The target was a 5-formyltetrahydrofolate cyclo-ligase family protein from Candidatus Nitrosocosmicus oleophilus, with this sequence: MSAQQRFLGSKYFSESKVIGLYYPILNEVQTFQIMSQAVLNLKTVCLPTIVDEQISFFKYDPTKSLKVGKYGIMEPETSSENMNHLLDIVITPGVVFDVTGNRIGYGKGYYDKFFNSIGFQNMTLVGLGYDFQLILEKIICNDQDVKMNTLISEKRMINVN

The starting design was a 63-residue minibinder: MIFLPISKEEKTFEEFEEYAKKELTEKFGDKIDPKYINSKLFKRILEIAFIMFGGREFTLKLI

Here is the predicted structure of the unmutated complex.
Amino acid sequence: MSAQQRFLGSKYFSESKVIGLYYPILNEVQTFQIMSQAVLNLKTVCLPTIVDEQISFFKYDPTKSLKVGKYGIMEPETSSENMNHLLDIVITPGVVFDVTGNRIGYGKGYYDKFFNSIGFQNMTLVGLGYDFQLILEKIICNDQDVKMNTLISEKRMINVN
Amino acid sequence: MIFLPISKEEKTFEEFEEYAKKELTEKFGDKIDPKYINSKLFKRILEIAFIMFGGREFTLKLI
């Protein structure tokens, strides 16, 4: 069972309507099964874009091509609908997660800034990764770092709060 | 917040670890706790980062 399949079998997927989903880069856990199943289940998929040094989520249209955005990340065209305030779940990438929900990202802090700027009290934040990315040791963090509500790997789901 | 730029060069983990420690010490000297950069935690974070980046260029937040 992959991490994607574990998410797809969860209540987080079945109950969601508007999913913020990353487009995988490097060796990140893939998200294409989540994208396709969300579309088939008539859910709205939103992908992140960098606009004015800030991340924003835009509606994914599977009939249109994606463009190469800032830092080489594949992004939706900016003409699509901005969905920042409609997200009910955000699948969040990271390099390392600890089992208490702390995350080490890619260093620009875009996700932490995004969550702090729009508010995340009505969102479920899901850290998606391989099980080797989940560590028992506590990650050093600060007041601006946002914790995940749930961590999902191919081996387990950890509900943090 | 401390960032470690990771280059596109193909490297072994040992070369990556040596590079990372050198870069952090040179750029952030007094701000880096020597006990942290020599800790099992830091090494584990670097091992995971090396796997995830595959030697490609990205900025990694380590502190």
């Amino acid at each position: 069972m992959s991490a994607q399949q574990r998410f797809l079998g969860s209540k987080y997927f079945s109950e969601s309507k508007v999913i913020g989903l990353y487009y995988p880069i490097l060796n990140e856990v893939q998200t294409f099964q989540i994208m396709s199943q969300a579309v088939l289940n008539l859910k709205t998929v939103c992908l992140p874009t960098i606009v004015d040094e800030q991340i924003s989520f835009f509606k994914y249209d599977p009939t249109k091509s994606l463009k190469v955005g800032k830092y080489g990340i594949m992004e939706p065209e900016t003409s699509s609908e901005n969905m920042n305030h409609l997200l009910d779940i955000v699948i969040t990438p990271g390099v390392v997660f600890d089992v208490t929900g702390n995350r080490i990202g890619y260093g620009k802090g875009y996700y932490d800034k995004f969550f702090n700027s729009i508010g995340f009290q009505n969102m479920t934040l899901v850290g998606l990764g391989y099980d080797f990315q989940l560590i028992l040791e506590k990650i050093i963090c600060n007041d601006q770092d946002v914790k995940m509500n749930t961590l999902i790997s191919e081996k387990r789901m950890i509900n943090v709060n | 917040m401390i960032f470690l730029p990771i280059s596109k060069e193909e490297k072994t983990f040992e070369e990556f670890e040596e590079y990372a420690k050198k870069e952090l010490t040179e750029k952030f000297g007094d701000k880096i706790d020597p006990k942290y950069i020599n800790s099992k935690l830091f090494k584990r974070i670097l091992e995971i980062a090396f796997i995830m980046f595959g030697g490609r260029e990205f900025t990694l937040k380590l502190i």

The site combined a hydrophobic patch on the target, formed by Val95, Val96, Ile104 and Phe132, with loops carrying Leu26 to Glu28, Gly105 to Lys108, and Ile135 to Asp145. The binder met it mainly with its third helix and second strand. All structures and effects on binding described here were computed, and none was measured. Each step made replacements in the parent, the best binder up to that point.

## Step 1: Helices 2 and 3

Together, p.Tyr36Met, p.Ile48Tyr and p.Phe53Tyr were strongly disfavored by the calculation. In the parent, binder Tyr36 lay against target Ile140, Ile48 against target Val95, Val96, Phe132 and Gln133, and Phe53 against target Leu26 and Tyr106. The variant could not be placed reliably. Tyrosine may have been too bulky and polar for the patch at position 48, but that replacement was not isolated.

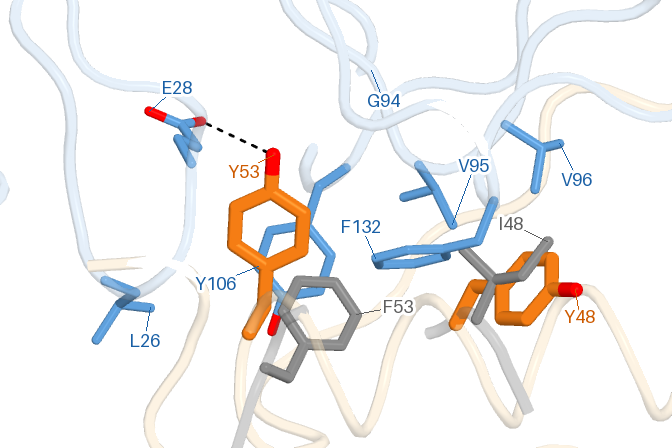
Close-up of p.Ile48Tyr and p.Phe53Tyr near target Val95, Val96, Tyr106 and Phe132, with old side chains gray, new ones orange and target residues blue. The close-ups each come from a single predicted structure, whose polar contacts are dashed; the text counts only contacts that most of the models share.

## Step 2: Positions 44, 54 and 63

The combination of p.Arg44Lys, p.Gly54Lys and p.Ile63Phe outperformed the parent in silico and replaced it. Binder Arg44 had hydrogen-bonded to the backbone of target Phe132, whereas lysine lay along target Ile135 and formed a salt bridge with Glu137. Binder Phe63 reached target Ile140, where isoleucine had held no contact. Lys54, like glycine, only brushed target Asn27.

Elsewhere, binder Phe3 met target Lys108, and binder Lys61 gained a backbone hydrogen bond with target Gly105. The charge pair and the added nonpolar contact were both plausible contributors.

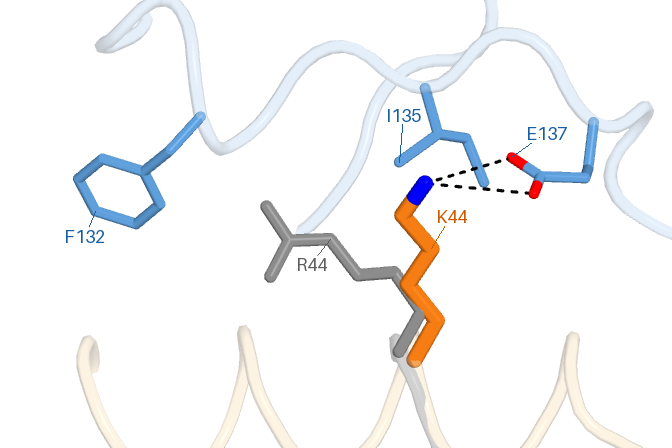
Close-up of p.Arg44Lys with target Phe132, Ile135 and Glu137.

## Step 3: Along helix 3

With p.Ile45Thr, p.Ile48Phe and p.Phe53Trp, the design underperformed badly in silico. Binder Ile45 had rested on target Ile104, Ile48 had covered the hydrophobic patch, and Phe53 had grazed target Leu26. No dependable binding arrangement emerged. Threonine brought a hydroxyl to a nonpolar contact, while the larger rings may have crowded the interface.

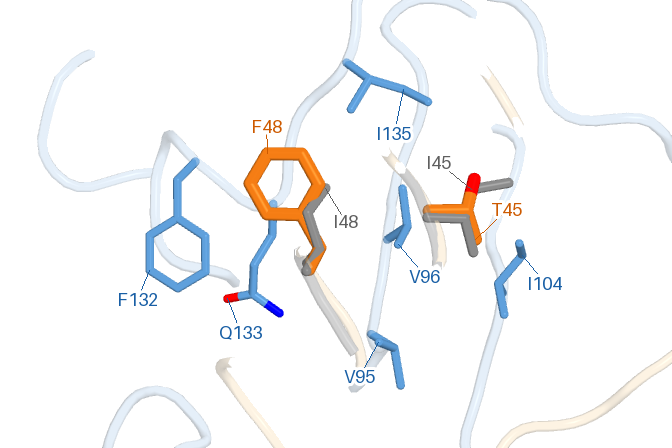
Close-up of p.Ile48Phe and p.Ile45Thr, overlaid on the parent's pose, with target Val95, Val96, Ile104 and Phe132.

## Step 4: Two phenylalanines

The pair p.Phe53Leu and p.Phe63Tyr performed about as well as the parent in silico and was not kept. Binder Leu53 settled against target Leu26 and Tyr106, where phenylalanine had only skimmed Leu26, and Tyr63 preserved the contact with target Ile140. Binder Met52 exchanged target Glu28 for Tyr130. Both replacements retained nonpolar surface, which probably explained their tolerance.

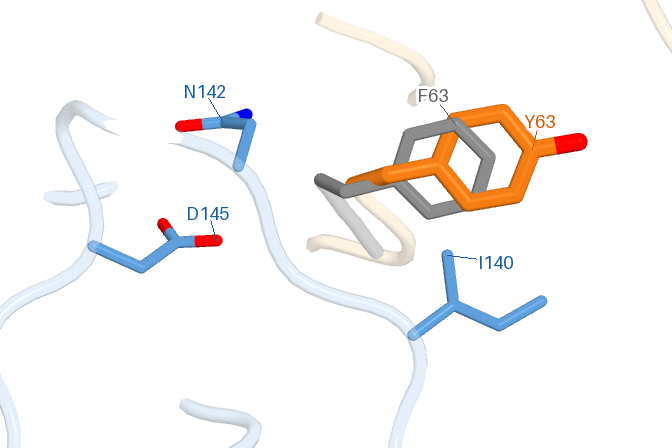
Close-up of p.Phe63Tyr with target Ile140, Asn142 and Asp145.

## Step 5: The amino terminus and helix 1

The calculation favored p.Met1Ser with p.Phe16Leu, and this became the parent. Binder Met1 had lightly touched target Lys108 and Lys113, while serine made no lasting contact. Position 16 stayed off the interface, and binder Phe58 lost target Leu26. These contacts did not explain the gain.

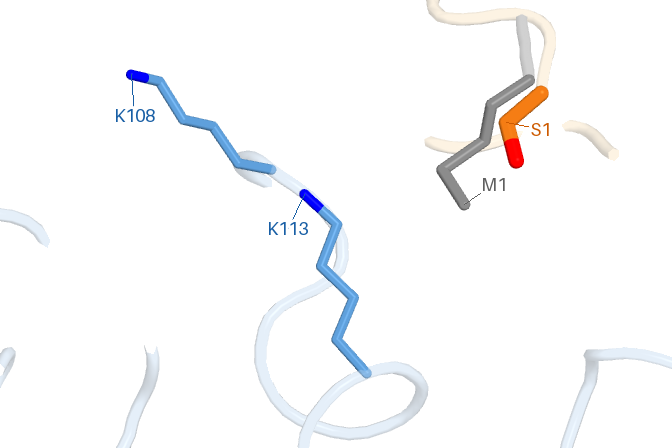
Close-up of p.Met1Ser with target Lys108 and Lys113.

## Step 6: Positions 3, 41 and 52

Introducing p.Phe3Met, p.Leu41Tyr and p.Met52Lys was heavily disfavored by the calculation. Binder Phe3 had contacted target Lys108, and Leu41 target Glu137. Binder Met52 had nestled among target Asn27, Glu28, Phe132 and Gln133, its backbone hydrogen-bonded to Asn27. The variant's position was too uncertain to assign contacts. Lysine's charge may have suited that partly nonpolar niche poorly, though either companion could also have mattered.

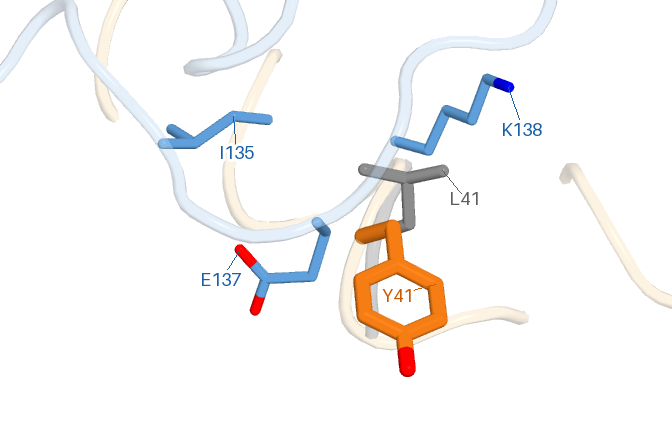
Close-up of p.Leu41Tyr, overlaid on the parent's pose, with target Ile135, Glu137 and Lys138.

## Step 7: Positions 2, 50 and 56

The calculation was essentially indifferent to p.Ile2Val, p.Phe50Leu and p.Arg56His, so the parent stayed. Binder positions 2 and 50 made no persistent target contact before or after. Histidine at 56 leaned on target Leu26 as arginine had, suggesting that this contact did not need arginine's charge.

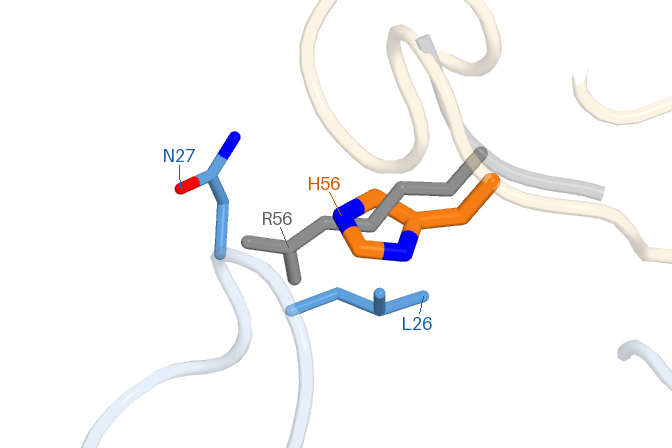
Close-up of p.Arg56His with target Leu26 and Asn27.

## Step 8: Both strands and helix 3

A variant carrying p.Phe3His, p.Phe53Leu and p.Lys61Met underperformed in silico. Binder Met61 kept the backbone hydrogen bond with target Gly105 but, being neutral, lost lysine's salt bridges to target Asp112 and Asp145. His3 let go of target Lys108, and Leu53 retained target Leu26 without Val95 or Tyr106. Since Leu53 had been tolerated in step 4, positions 3 and 61 were the likelier causes.

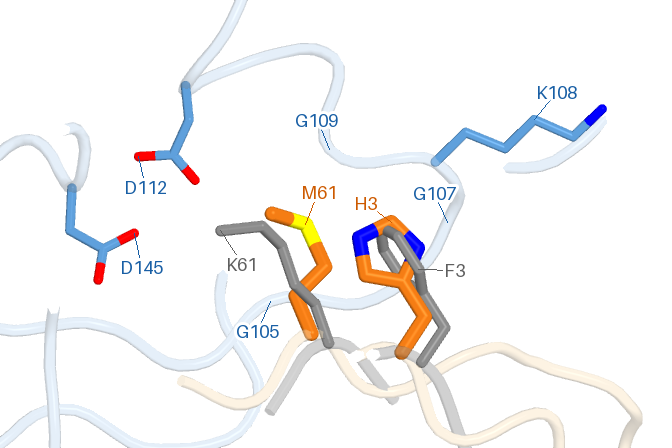
Close-up of p.Lys61Met and p.Phe3His with target Gly105, Lys108, Asp112 and Asp145.

## Step 9: Positions 44, 49 and 63

The set p.Lys44Glu, p.Ala49Val and p.Phe63Val was sharply disfavored by the calculation. Binder Glu44 still touched target Ile135, but the salt bridge with Glu137 disappeared, and the like charges presumably repelled. The smaller Val63 only grazed target Ile140 and Asn142, while position 49 remained marginal against target Val95. Binder Lys61 also lost its bonds to target Gly105 and Asp112.

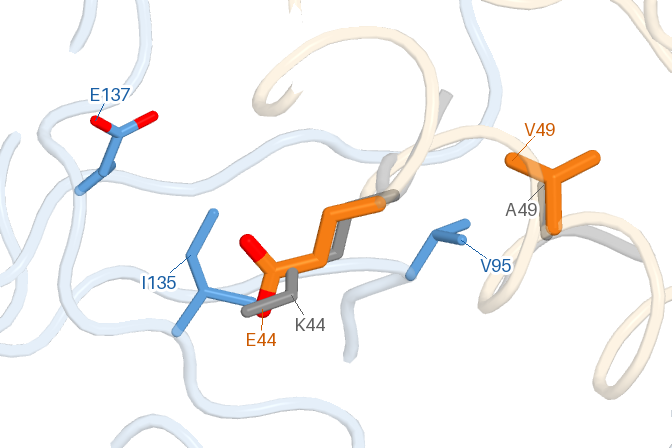
Close-up of p.Lys44Glu and p.Ala49Val with target Val95, Ile135 and Glu137.

## Step 10: Positions 52, 56 and 63

In silico, p.Met52Arg, p.Arg56Phe and p.Phe63Tyr underperformed by a wide margin. Binder Arg52 hydrogen-bonded to the backbone of target Asn27 and reached Tyr130, but lost Gln133. The bonds from the binder backbone at 51 and 52 to Asn27 also disappeared. Phe56 kept target Leu26, while Tyr63 loosened from target Ile140. With Tyr63 tolerated earlier, arginine's poor fit at 52 was a reasonable suspect.

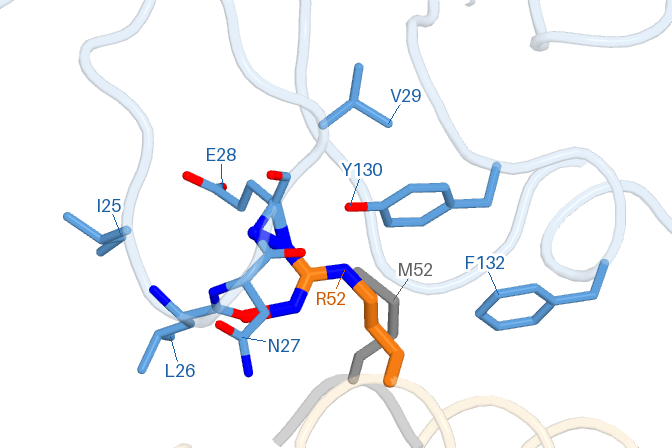
Close-up of p.Met52Arg with target Asn27, Glu28, Tyr130 and Phe132.

## Step 11: Both ends of helix 3

The calculation strongly disfavored p.Leu41Trp, p.Met52Ser and p.Phe53Trp, and gave the variant no trustworthy placement. In the parent, binder Leu41 met target Glu137, Met52 spanned target Asn27 to Phe132, and Phe53 contacted target Leu26, Val95 and Tyr106. Serine was probably too short to fill methionine's space, and the tryptophans may have been too large.

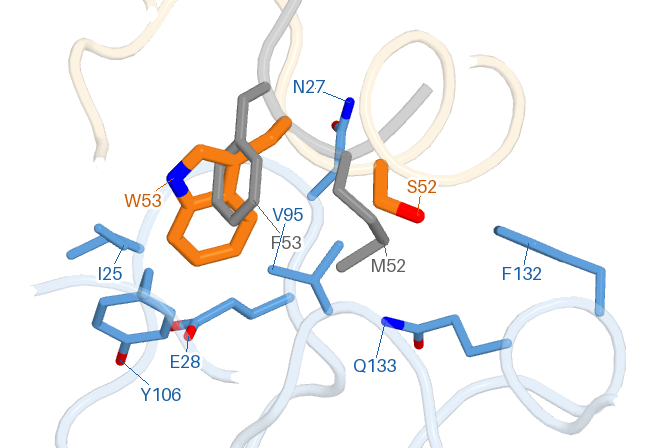
Close-up of p.Met52Ser and p.Phe53Trp with target Asn27, Val95, Tyr106 and Phe132.

## Step 12: Positions 3, 52 and 60

Combining p.Phe3Asn, p.Met52Trp and p.Leu60Val produced a design that greatly underperformed in silico. Binder Trp52 kept methionine's neighbors and added target Val95, but lost the backbone bonds to Asn27. Asn3 no longer held target Lys108, and the shorter Val60 left target Val95 and Ile104.

Backbone hydrogen bonds from binder Thr59 and Lys61 to target Gly107 and Gly105 vanished too. A new salt bridge between binder Lys40 and target Glu137 apparently could not offset these losses.

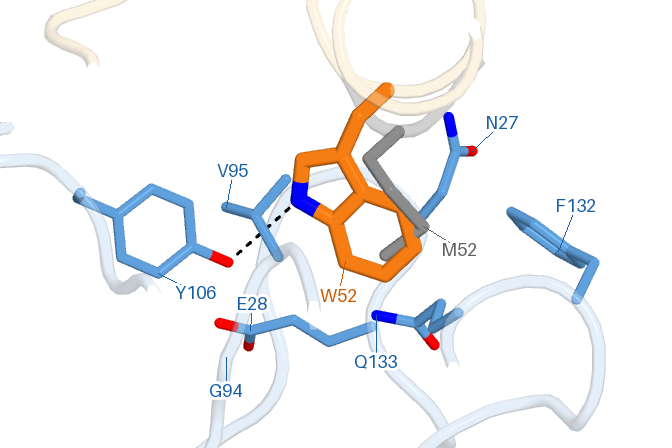
Close-up of p.Met52Trp with target Asn27, Glu28, Val95, Phe132 and Gln133.

## Step 13: In and near helix 1

The pair p.Glu10Ile and p.Phe28Tyr was favored by the calculation and carried forward. Neither binder position made a sustained target contact, before or after. An effect on the binder's own fold was conceivable, but the interface offered no explanation.

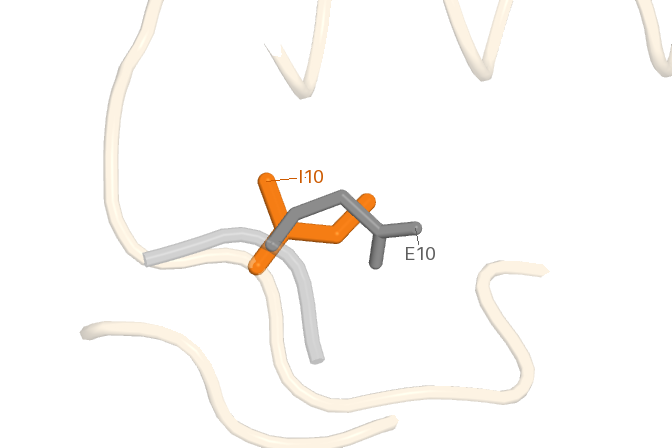
Close-up of p.Glu10Ile, with no target residue near enough to be drawn.

## Step 14: Positions 1, 41 and 60

With p.Ser1Ala, p.Leu41Ile and p.Leu60Asn, the binder markedly underperformed in silico, and it shifted on the target. Ala1 lost serine's glancing contact with target Asn142, and Ile41 sat more firmly than leucine against target Ile135 and Glu137. Polar Asn60 lost target Val95, and the backbone bonds to target Gly105 and Gly107 broke again. Together with step 12, this suggested that binder Leu60 helped seat the strand.

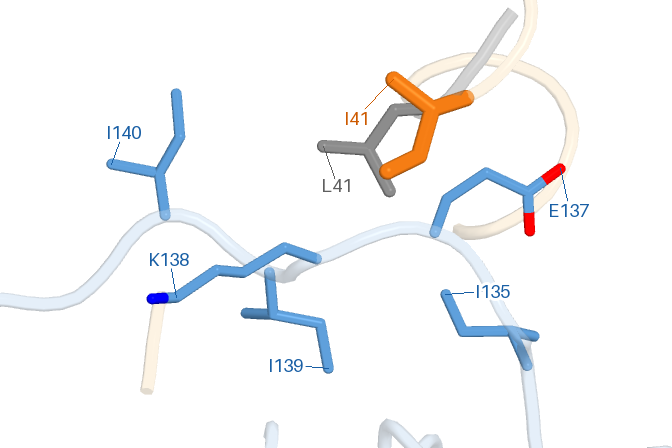
Close-up of p.Leu41Ile with target Ile135, Glu137, Lys138 and Ile140.

## Step 15: Leucine and methionine

The replacements p.Leu41Ala and p.Met52Gln were disfavored by the calculation. Binder Ala41 contacted target Glu137, but lost leucine's light touches on Ile135 and Lys138. Gln52 made a backbone hydrogen bond to target Asn27 and kept Phe132, yet gave up Glu28 and Gln133. Binder Lys40 again paired with target Glu137. Glutamine resembles methionine in length, so its polarity may have been a liability.

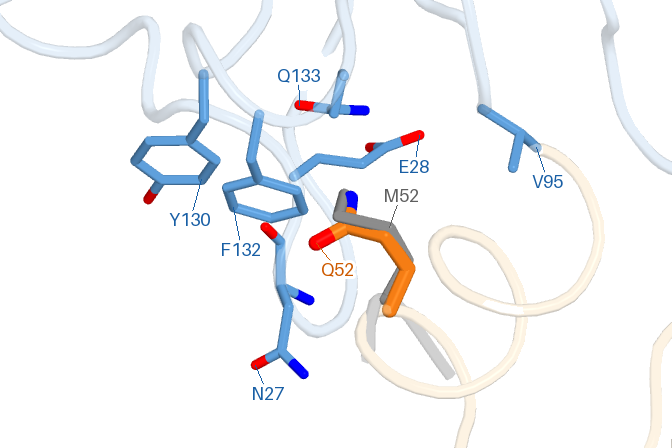
Close-up of p.Met52Gln with target Asn27, Glu28, Phe132 and Gln133.

## Step 16: Positions 51 and 63

Neither favored nor disfavored by the calculation, p.Ile51Glu with p.Phe63Tyr left the parent in place. Binder Glu51 preserved isoleucine's contact with target Phe132 and its backbone hydrogen bond to target Asn27, a bond that needs no particular side chain. Tyr63 stayed on target Ile140, although binder Met52 slipped away from Asn27.

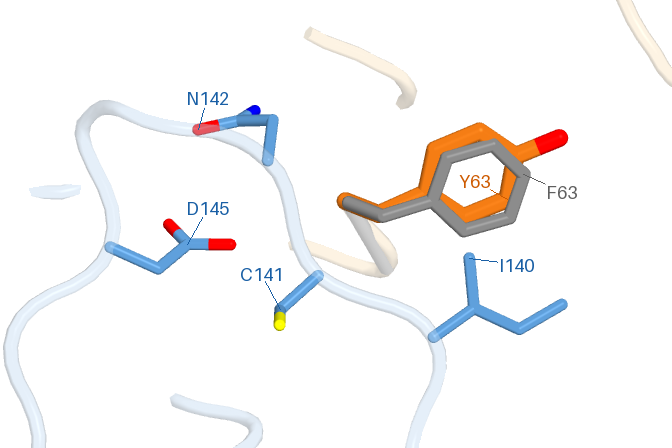
Close-up of p.Phe63Tyr with target Ile140, Cys141, Asn142 and Asp145.

## Step 17: Positions 5, 40 and 56

A design with p.Pro5Glu, p.Lys40Val and p.Arg56His outperformed in silico and became the parent. Binder Glu5 formed a salt bridge with target Lys108, and Val40 rested against target Glu137, where neither old residue had held a contact. His56 touched target Leu26 more lightly than arginine had.

Binder Leu41 gained target Ile139 and Lys54 gained target Leu26, while Lys61 lost its backbone bond to target Gly105. As His56 had belonged to a neutral set in step 7, positions 5 and 40 were the likelier contributors.

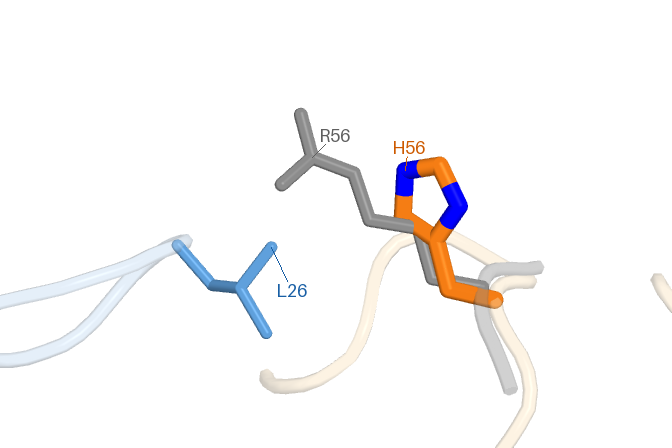
Close-up of p.Arg56His with target Leu26.

## Step 18: Positions 40, 45 and 58

The calculation disfavored p.Val40Ser, p.Ile45Leu and p.Phe58Ile. Binder Ser40 lost target Glu137, Leu45 added target Val96 to Ile104, and Ile58 traded a faint contact with target Tyr71 for a firmer one with Tyr106. Binder Lys61 regained its bond to target Gly105, but Leu41 lost target Ile139, and Lys54 lost target Leu26 and Asn27. These mixed changes pointed to no single cause.

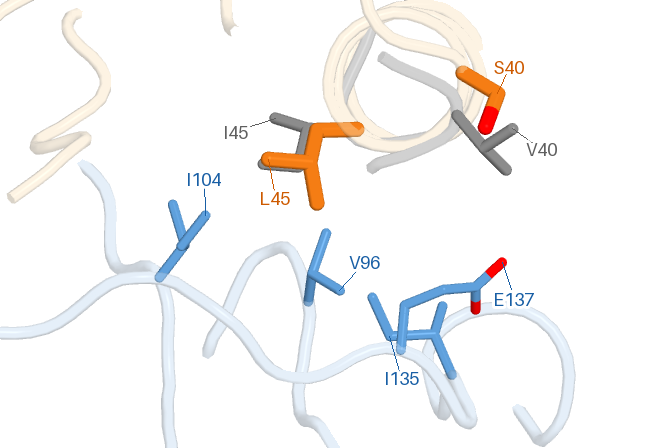
Close-up of p.Ile45Leu and p.Val40Ser with target Val96, Ile104, Ile135 and Glu137.

## The resulting design and the target's preferences

The best design came from step 17 and also carried the replacements of steps 2, 5 and 13: SIFLEISKEIKTFEELEEYAKKELTEKYGDKIDPKYINSVLFKKILEIAFIMFKGHEFTLKLF

It far outperformed the starting design in silico, and its interface was predicted with confidence.

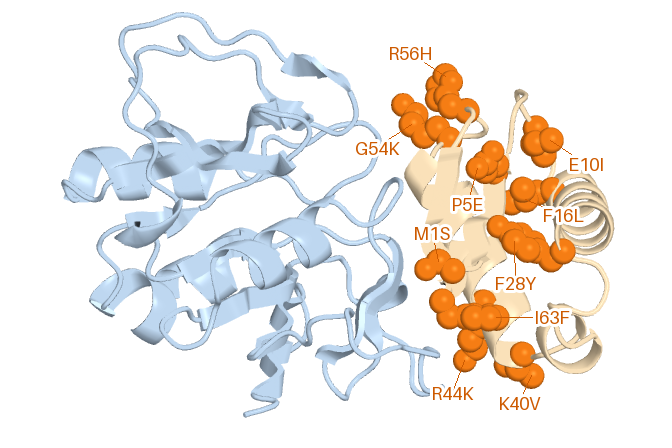
The whole final complex, with the target pale blue, the binder pale orange and side chains that differ from the start as orange spheres.

Because replacements always came in groups, preferences at single positions remained inferences. The predictions favored a nonpolar core of moderate size: binder Ile45 against target Ile104, Ile48 over target Val95, Val96 and Phe132, and Leu60 against target Val95 and Ile104. They also favored flexible, uncharged Met52 between target Asn27 and Phe132, and Leu41 along target Glu137 to Ile140, with Val40 nearby. Every variant altering 41, 45, 48, 52 or 60 underperformed.

Around that core, the predictions favored complementary charges, with binder Lys44 facing target Glu137, Lys61 facing target Asp145, and Glu5 facing target Lys108. They favored rings too: binder Phe3 against target Lys108, and Tyr36 and Phe63 against target Ile140. Tyrosine could substitute at 63, and leucine was tolerated once at 53, beside target Tyr106. The binder's backbone bonded to target Asn27 through position 51, and to target Gly107 through 59 and 61.

The predictions argued against aromatic rings at 48, side chains larger than phenylalanine at 53, and charged, polar or bulky substitutes at 52. They likewise disfavored an acid at 44, losing the positive charge at 61, and a shorter or polar residue at 60.